# Minibinder design against a Caloramator hydrogenase maturation protease

Target, hydrogenase maturation protease from Caloramator: MSTKLIAIGNKLMGDDGIALIVADKIKEKLKDMNIEVIIGETDFDFCLDFIDKEDFIILLDSTHFNIEKGSITLLPLDSLYQSKNFFFSHSLSLLHYLLIYNIKGNFIGIEVENIDFTNRLSPSLYKNLDNICNNVLKIVKYIKADI

Starting binder: MRNGGMTPEQEKTLAKLKAEHEKEVREVLEEFGVDPDSKEGQILIEMNIIMLNNNAEAAVADDPDADVEKAGRRGMKVFLQLLREQLEARKKQ

Here is the predicted structure of the unmutated complex.
Amino acid sequence: MSTKLIAIGNKLMGDDGIALIVADKIKEKLKDMNIEVIIGETDFDFCLDFIDKEDFIILLDSTHFNIEKGSITLLPLDSLYQSKNFFFSHSLSLLHYLLIYNIKGNFIGIEVENIDFTNRLSPSLYKNLDNICNNVLKIVKYIKADI
Amino acid sequence: MRNGGMTPEQEKTLAKLKAEHEKEVREVLEEFGVDPDSKEGQILIEMNIIMLNNNAEAAVADDPDADVEKAGRRGMKVFLQLLREQLEARKKQ
């Protein structure tokens, strides 16, 4: 069993790239915890090349729960399969694959608001980036300890 | 000097909200038959407190004068809803 973190998003769409940026900033610390980081962007087939059915998958993506931008949410992957109340447009195909093959894992969501055609984070996300990174690491540590 | 970007007033409000949120998380856990003092229960409580803390930090990063109570109560509602969905998916009714 390997633990892998897959980051999903689009760096050309403003805050939509937040998961990619966070994953890149923390990847060496994740490596020290024996967690492989895959910068998957929006490429489903690319992500599949890195997934074994025995893996534990941490899916990192953006969310639109209408809470403060930069907030972080955590759910088991299988709870998303049975939920009708929130949506992850980028990761839907990947999520379906993980659920069909009963691949275990968690979803970590980073709340965004603005999706503009830009390669820059909004000022408020940028200001909070170090705290977001630290809080994602803290969550991953809790996930890893429970495996 | 600020610690974590919050004023002492904002930190006091956040501490109040954390206490309220822990109480509500415990009630949801008990509703679904999860012992709040078990390893699982304590992990779920701590995760929810971490999420609330980050929600407040996010609000202040956007606006240093943010209304932490309003932002925090919005987050608490979402986090409790997500917890209920998580526990329902486990079929522990």
């Amino acid at each position: 069993m390997s633990t892998k973190l897959i980051a999903i998003g689009n760096k050309l769409m403003g805050d939509d790239g937040i998961a990619l940026i966070v994953a890149d900033k923390i990847k060496e610390k994740l490596k020290d915890m024996n967690i492989e980081v895959i910068i998957g962007e929006t490429d489903f087939d690319f992500c599949l090349d890195f997934i074994d059915k025995e893996d534990f998958i941490i899916l990192l993506d953006s969310t639109h729960f209408n809470i403060e931008k930069g907030s972080i949410t955590l759910l088991p992957l299988d709870s998303l399969y049975q939920s009708k109340n929130f949506f992850f447009s980028h990761s839907l195909s990947l999520l379906h694959y993980l659920l069909i093959y009963n691949i275990k894992g968690n979803f970590i969501g980073i709340e965004v608001e603005n999706i503009d055609f830009t390669n820059r984070l909004s000022p408020s996300l940028y200001k909070n980036l170090d705290n977001i990174c630290n809080n994602v690491l803290k969550i991953v540590k809790y996930i890893k300890a429970d495996i | 000097m600020r610690n974590g970007g919050m004023t002492p007033e904002q930190e006091k409000t956040l501490a109040k909200l954390k206490a309220e949120h822990e109480k509500e998380v415990r009630e949801v856990l008990e509703e679904f038959g999860v012992d709040p003092d078990s390893k699982e229960g304590q992990i779920l409580i701590e995760m929810n407190i971490i999420m609330l803390n980050n929600n407040a930090e996010a609000a202040v990063a956007d606006d240093p004068d943010a209304d932490v109570e309003k932002a925090g109560r919005r987050g608490m509602k979402v986090f409790l809803q997500l917890l209920r969905e998580q526990l329902e998916a486990r079929k522990k009714q």

Every structure and outcome here reflects a computed view of the interface, and none was measured in a laboratory.

## 1. K91P

Replacing binder K91 with proline left the prediction essentially level, and the starting design remained the baseline. Neither residue made a lasting contact with the target. Proline usually disrupts a helix, but this position lies at the far end of helix 3, where fraying probably costs little.

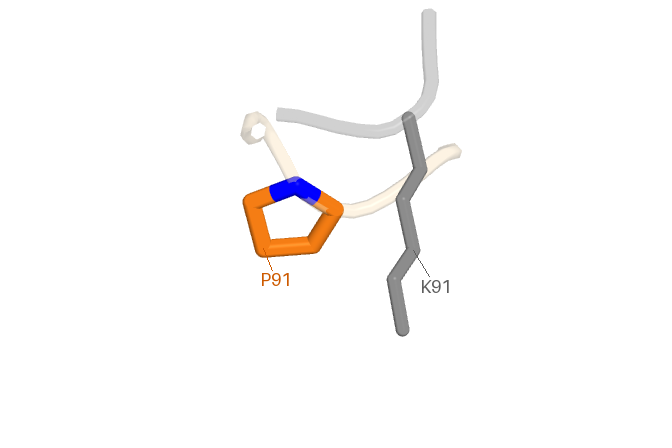
Binder K91P with the old binder overlaid on the new pose, the old side chain gray and the new one orange; target residues, blue in other close-ups, are too distant to appear. In every panel, a dashed line is a polar contact in that particular model; a bond that most other predictions lack is treated as absent in the text.

## 2. N55Y

Binder N55Y came out far behind in the prediction and was dropped. In helix 2, N55 had hydrogen-bonded to target E68 and S71. With tyrosine, the binder could not be placed reliably, so its new contacts were unknown. A large aromatic ring may not fit where a short amide had reached these polar partners.

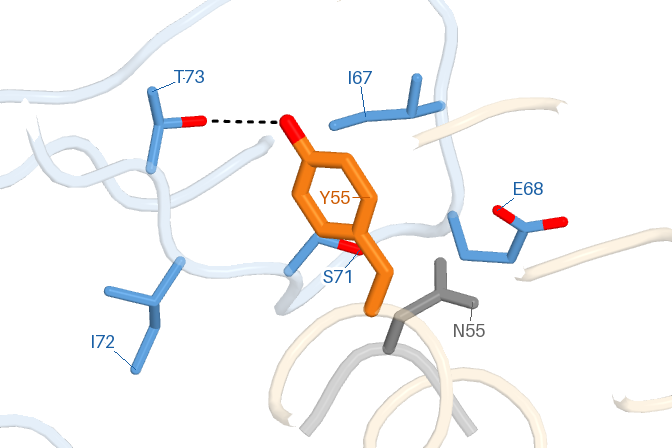
Binder N55Y beside target I67, E68, S71, I72 and T73.

## 3. K39L, D62Y and V78A

Together, binder K39L, D62Y and V78A ranked lower, leaving the baseline in place. In helix 2, L39 gave up lysine's faint contact with target D146, while Y62 rested against target S124 as aspartate had. In helix 3, V78 had nestled against target F65 and I67, which the smaller alanine only grazed. Binder N55 lost its bond to target E68, although binder M47 and R74 picked up target P76 and the backbone of N66, respectively. Thinner hydrophobic packing was a plausible cause, but no replacement was tested alone.

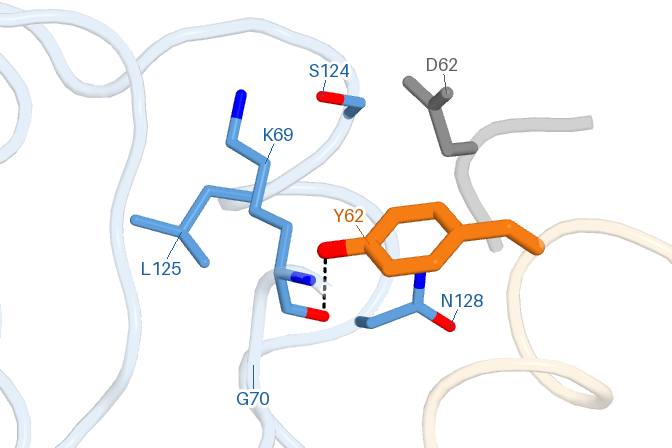
Binder D62Y near target K69, G70, S124, L125 and N128.

## 4. A61S, Q86V and K91R

The combination of binder A61S, Q86V and K91R produced a large predicted loss and was set aside. A61 in helix 2 had touched target N128. In helix 3, Q86 had lain against target P76 and S79, and K91 had no regular partner. The variant's position on the target was uncertain, leaving no contacts to explain the loss or single out a replacement.

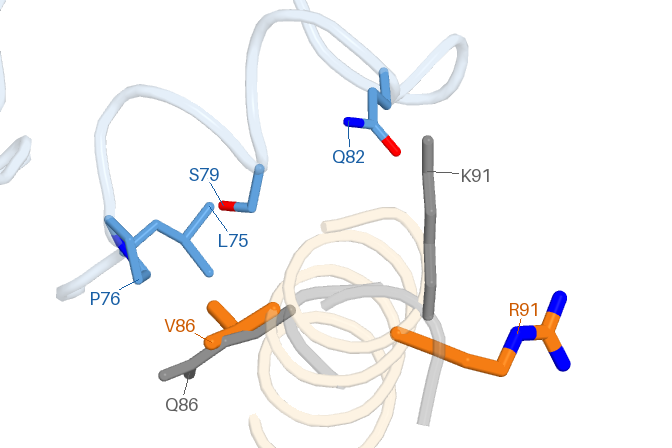
Binder Q86V and K91R overlaid on the earlier pose, with target L75, P76, S79 and Q82.

## 5. M51W, N54K and F79A

Binder M51W, N54K and F79A were jointly expected to hurt badly, and the baseline stood. All three original residues had met the target's strand surface: M51 at T73 and L74, N54 at I72 (and helical N135), and F79 at T73 (and loop residue I67). No dependable complex emerged. Adding bulk and charge to helix 2 while removing a ring from helix 3 may have spoiled the central fit.

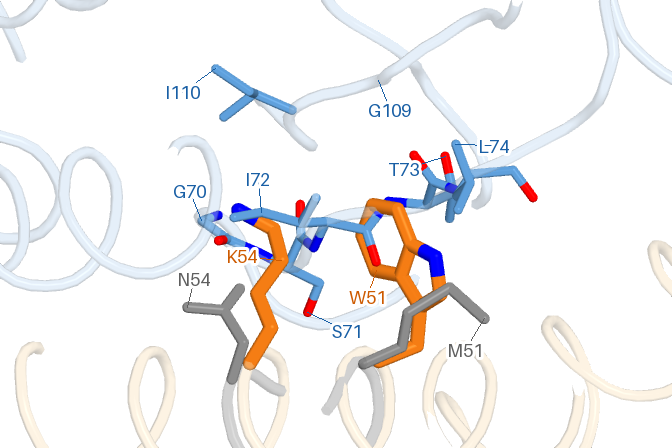
Binder M51W and N54K overlaid on the earlier pose, with target G70, S71, I72, T73, L74, G109 and I110.

## 6. F79I

The predicted effect of binder F79I was negative, so phenylalanine stayed. Its ring had reached from helix 3 to target I67 and T73, whereas isoleucine held no consistent contact. Binder L82 also lost target L75, and binder N55 its bond to target E68, though a backbone hydrogen bond appeared between binder D62 and target K127. Hydrophobicity alone seemed insufficient here: the shorter, branched side chain probably lacked the reach.

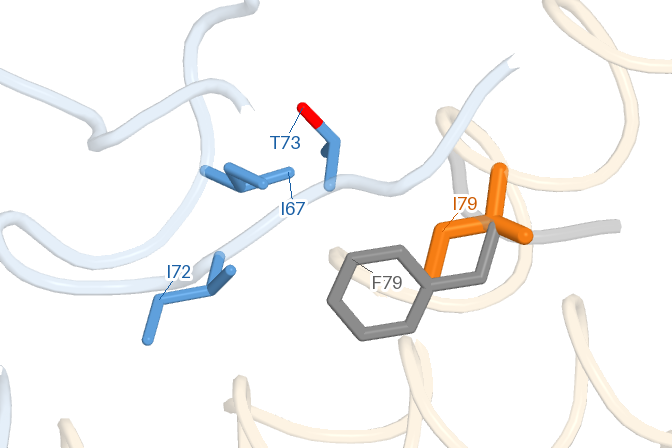
Binder F79I with target I67, I72 and T73.

## 7. A58K

Binder A58K came out behind in the prediction and was not kept. Like alanine, the lysine in helix 2 sat against target G70, and it added a hydrogen bond to target N131. Binder M47 gained target P76, and binder N55 shifted its bond to the backbone of target E68. However, binder E57 lost its bond to target N135, and binder L82 left target L75. Accommodating a long side chain opposite glycine may have cost more than the new bond returned.

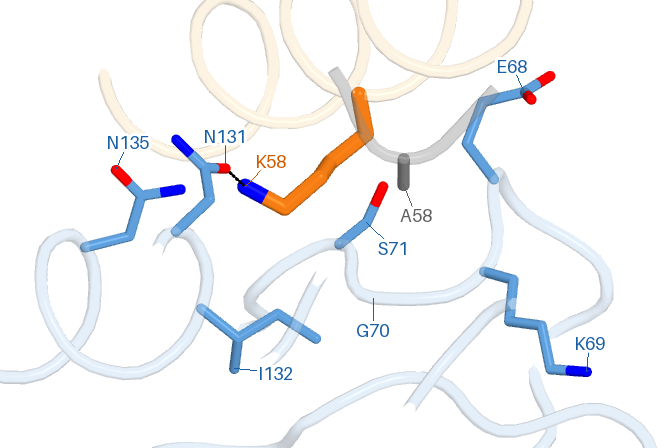
Binder A58K among target E68, K69, G70, S71, N131, I132 and N135.

## 8. R74H, Q81L and L82I

With binder R74H, Q81L and L82I, all in helix 3, the variant ranked far lower and was discarded. R74 had formed a salt bridge with target E68, Q81 had brushed target N85, and L82 had fitted against target F65, T73 and L75. The new binding arrangement was unresolved. Histidine is shorter than arginine and mostly neutral, and isoleucine branches closer to the backbone than leucine, so either could have mattered.

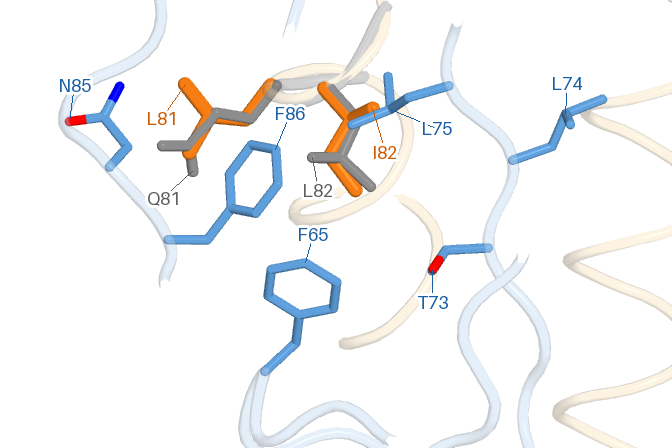
Binder L82I and Q81L overlaid on the earlier pose, with target F65, T73, L74, L75, N85 and F86.

## 9. D62N

Binder D62N gave a predicted gain and became the baseline. At the end of helix 2, aspartate had simply leaned on target S124. Asparagine hydrogen-bonded to target S124, E68 and the backbone of K69. The likely reason was that an amide of similar size removed a negative charge near target E68 and supplied a hydrogen-bond donor. The gain came even though binder N55 lost its bond to target E68 and binder A89 left target Q82.

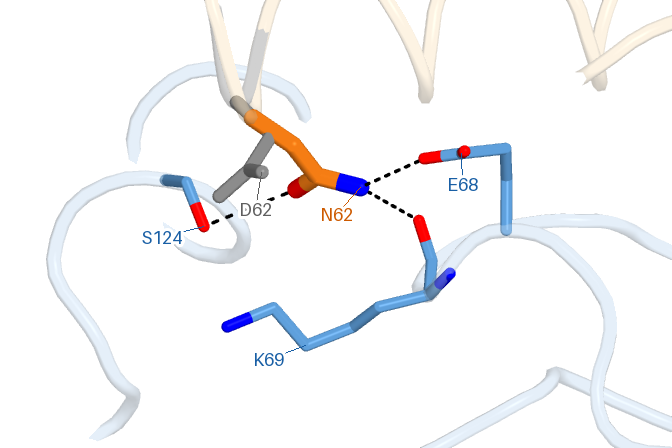
Binder D62N with target E68, K69 and S124.

## 10. N62S

Binder N62S ranked lower, and asparagine was retained. Its hydrogen bonds to target E68, K69 and S124 gave way to a glancing contact with K69. Binder M47 traded target Y142 for L75 and P76, binder F79 lost target T73, and binder N55 settled against target E68. Serine is also neutral and polar, so removing charge was apparently not enough; the amide's reach and bonding geometry seemed to count.

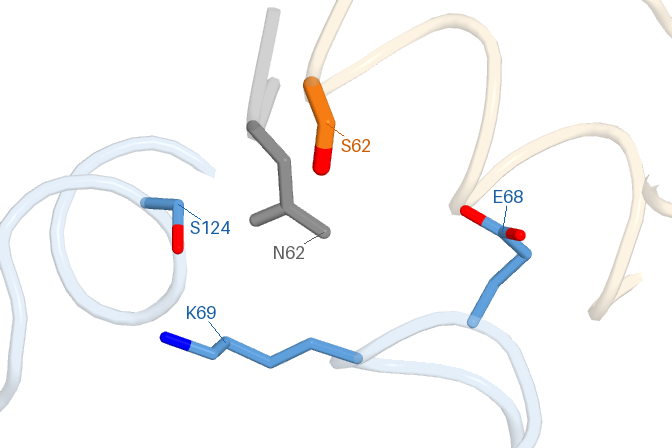
Binder N62S with target E68, K69 and S124.

## 11. I50S

A large predicted loss followed binder I50S, which went no further. Isoleucine in helix 2 had pressed against I139 and Y142 on a target helix. Serine maintained neither contact, the binder shifted, and binder N54 came away from target I72. This suggested that position 50 was a hydrophobic anchor that a small polar side chain could not supply.

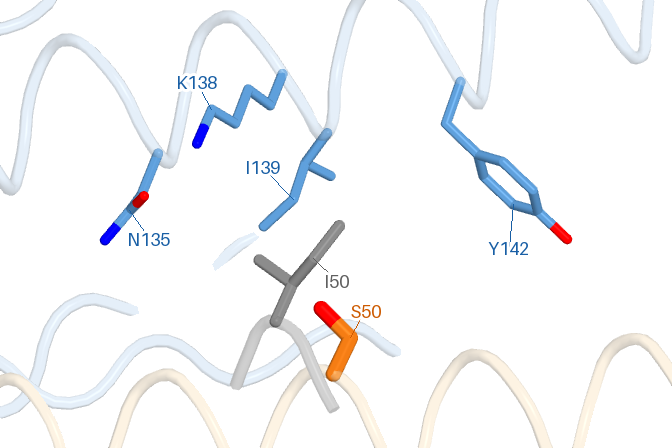
Binder I50S facing target N135, K138, I139 and Y142.

## 12. K39R, A61S and Q86V

Binder K39R, A61S and Q86V came out ahead in the prediction, and all three entered the baseline alongside N62. Where lysine had only skimmed target D146, R39 formed a salt bridge and a hydrogen bond to its backbone, a pairing suited to arginine's long reach and multiple donors. S61 made a backbone hydrogen bond with target K127, whereas alanine had touched target N128. V86 kept glutamine's contacts with target P76 and S79.

Elsewhere, binder N62 bonded to target N128 and binder E85 to target N85. Binder M47 exchanged target Y142 for P76, and binder F79 lost target T73. R39 offered an appealing explanation but was not isolated. A61S and Q86V had also appeared in variant 4, with K91R and without R39 or N62, so their effect apparently depended on their surroundings or was outweighed by other changes.

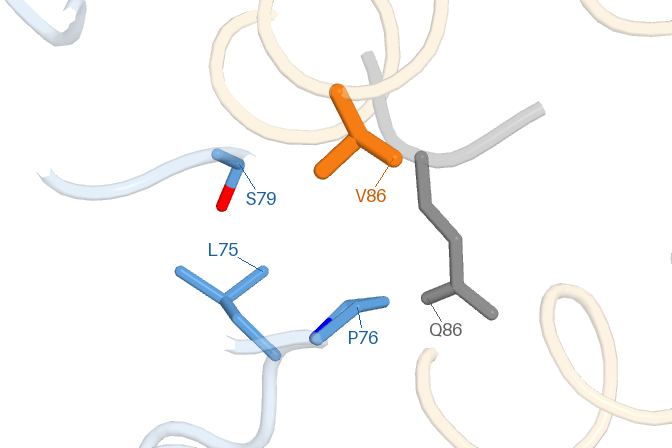
Binder Q86V with target L75, P76 and S79.

## 13. M51E

Binder M51E was expected to hurt, and the baseline kept methionine, which lay across target T73 and L74 from helix 2. Glutamate still touched T73 but met L74 through a backbone hydrogen bond. Binder S61 gained a bond to target N128, while binder L82 lost target L75 and binder E85 its bond to target N85. Partly burying a carboxylate in place of nonpolar packing probably outweighed the added bonds.

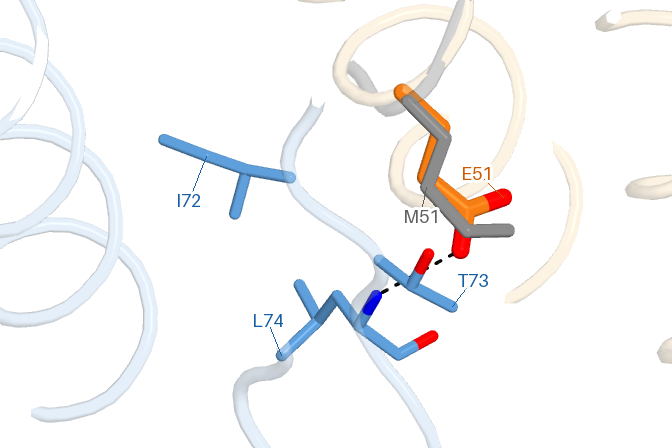
Binder M51E against target I72, T73 and L74.

## 14. I50M

Binder I50M ranked about level with the baseline and was not adopted. Methionine preserved isoleucine's contacts with target I139 and Y142, although binder N54 lost a hydrogen bond to target N135. Taken with I50S, this implied that the site needed nonpolar bulk but tolerated different shapes.

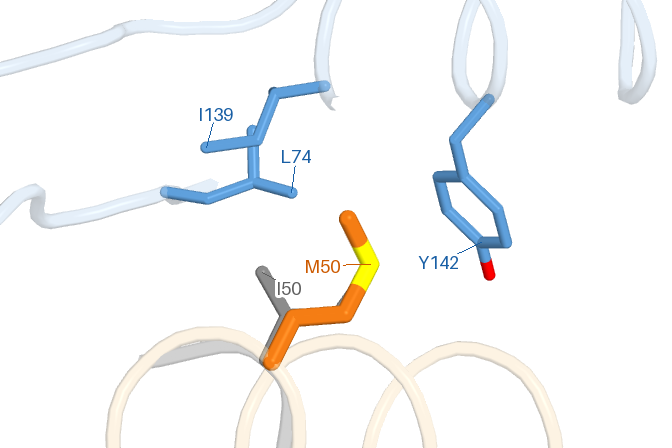
Binder I50M with target L74, I139 and Y142.

## 15. R74W

For binder R74W the predicted effect was strongly negative, so arginine remained. By this stage R74 in helix 3 no longer formed its salt bridge with target E68 and only grazed target N66 and I67. The tryptophan variant had no trustworthy placement. Such slight contacts did not explain so large a loss, though a rigid indole may have crowded the target loop.

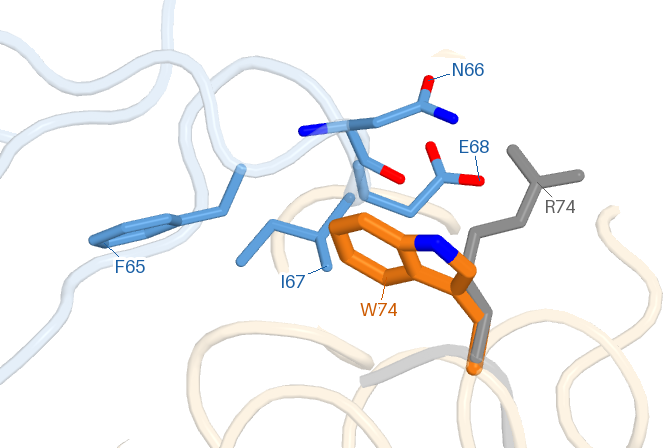
Binder R74W overlaid on the earlier pose, with target F65, N66, I67 and E68.

## 16. E57I, G75N and E85R

Binder E57I, G75N and E85R together fell far behind in the prediction and were rejected. In helix 2, isoleucine could not reproduce glutamate's hydrogen bond to target N135. In helix 3, N75 met target I67 more fully than glycine had, and R85 lay against target N85 and F86 instead of bonding to S83 and N85. Binder N62 and A71 both lost their links to target E68, and binder V78 lost target F65. Lost polar pairings and a disturbed fit along that loop may both have contributed.

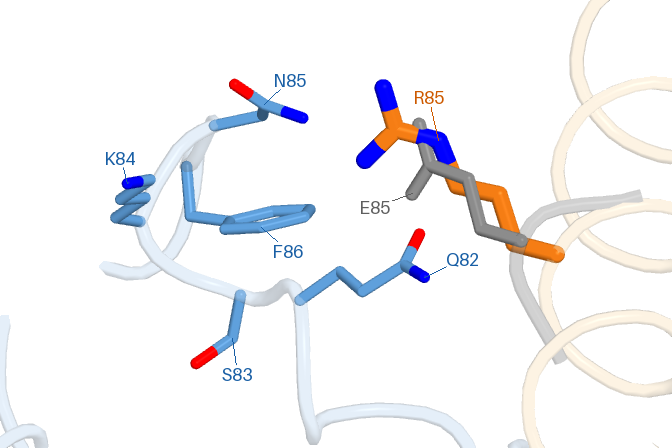
Binder E85R beside target Q82, S83, K84, N85 and F86.

## The final design and what the target favored

Variant 12 was the best overall. Carrying K39R, A61S, D62N and Q86V, it ranked far higher than the start, with a confidently predicted interface.

Final binder: MRNGGMTPEQEKTLAKLKAEHEKEVREVLEEFGVDPDSREGQILIEMNIIMLNNNAEAAVSNDPDADVEKAGRRGMKVFLQLLREVLEARKKQ

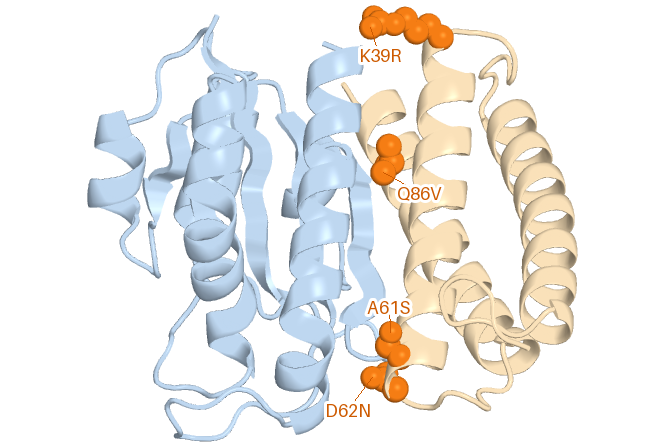
The final complex, with the target pale blue, the binder pale orange and side chains that differ from the start as orange spheres.

The predictions favored a hydrophobic center spread over binder helices 2 and 3. Position 50 needed nonpolar bulk, isoleucine or methionine, against target I139 and Y142. Binder M51 suited target T73 and L74, and binder F79 had the reach for target I67. Binder M47, V78 and L82 completed the packing around target F65, I67 and L74 to P76, though none was varied alone.

Around that center, the predictions favored well-matched polar groups. The clearest case was asparagine at binder position 62, donating a hydrogen bond to target E68. Binder N55 paired with target S71, and binder N54 and E57 with target N135. Arginine at binder position 39 complemented target D146, with support only from a combined variant.

The computed outcomes argued against serine at binder positions 50 or 62, a negative charge at 51 or 62, isoleucine at 79, lysine at 58, and large aromatic rings at 55 or 74. An extra hydrogen bond was not expected to help when it came at the expense of the surrounding fit.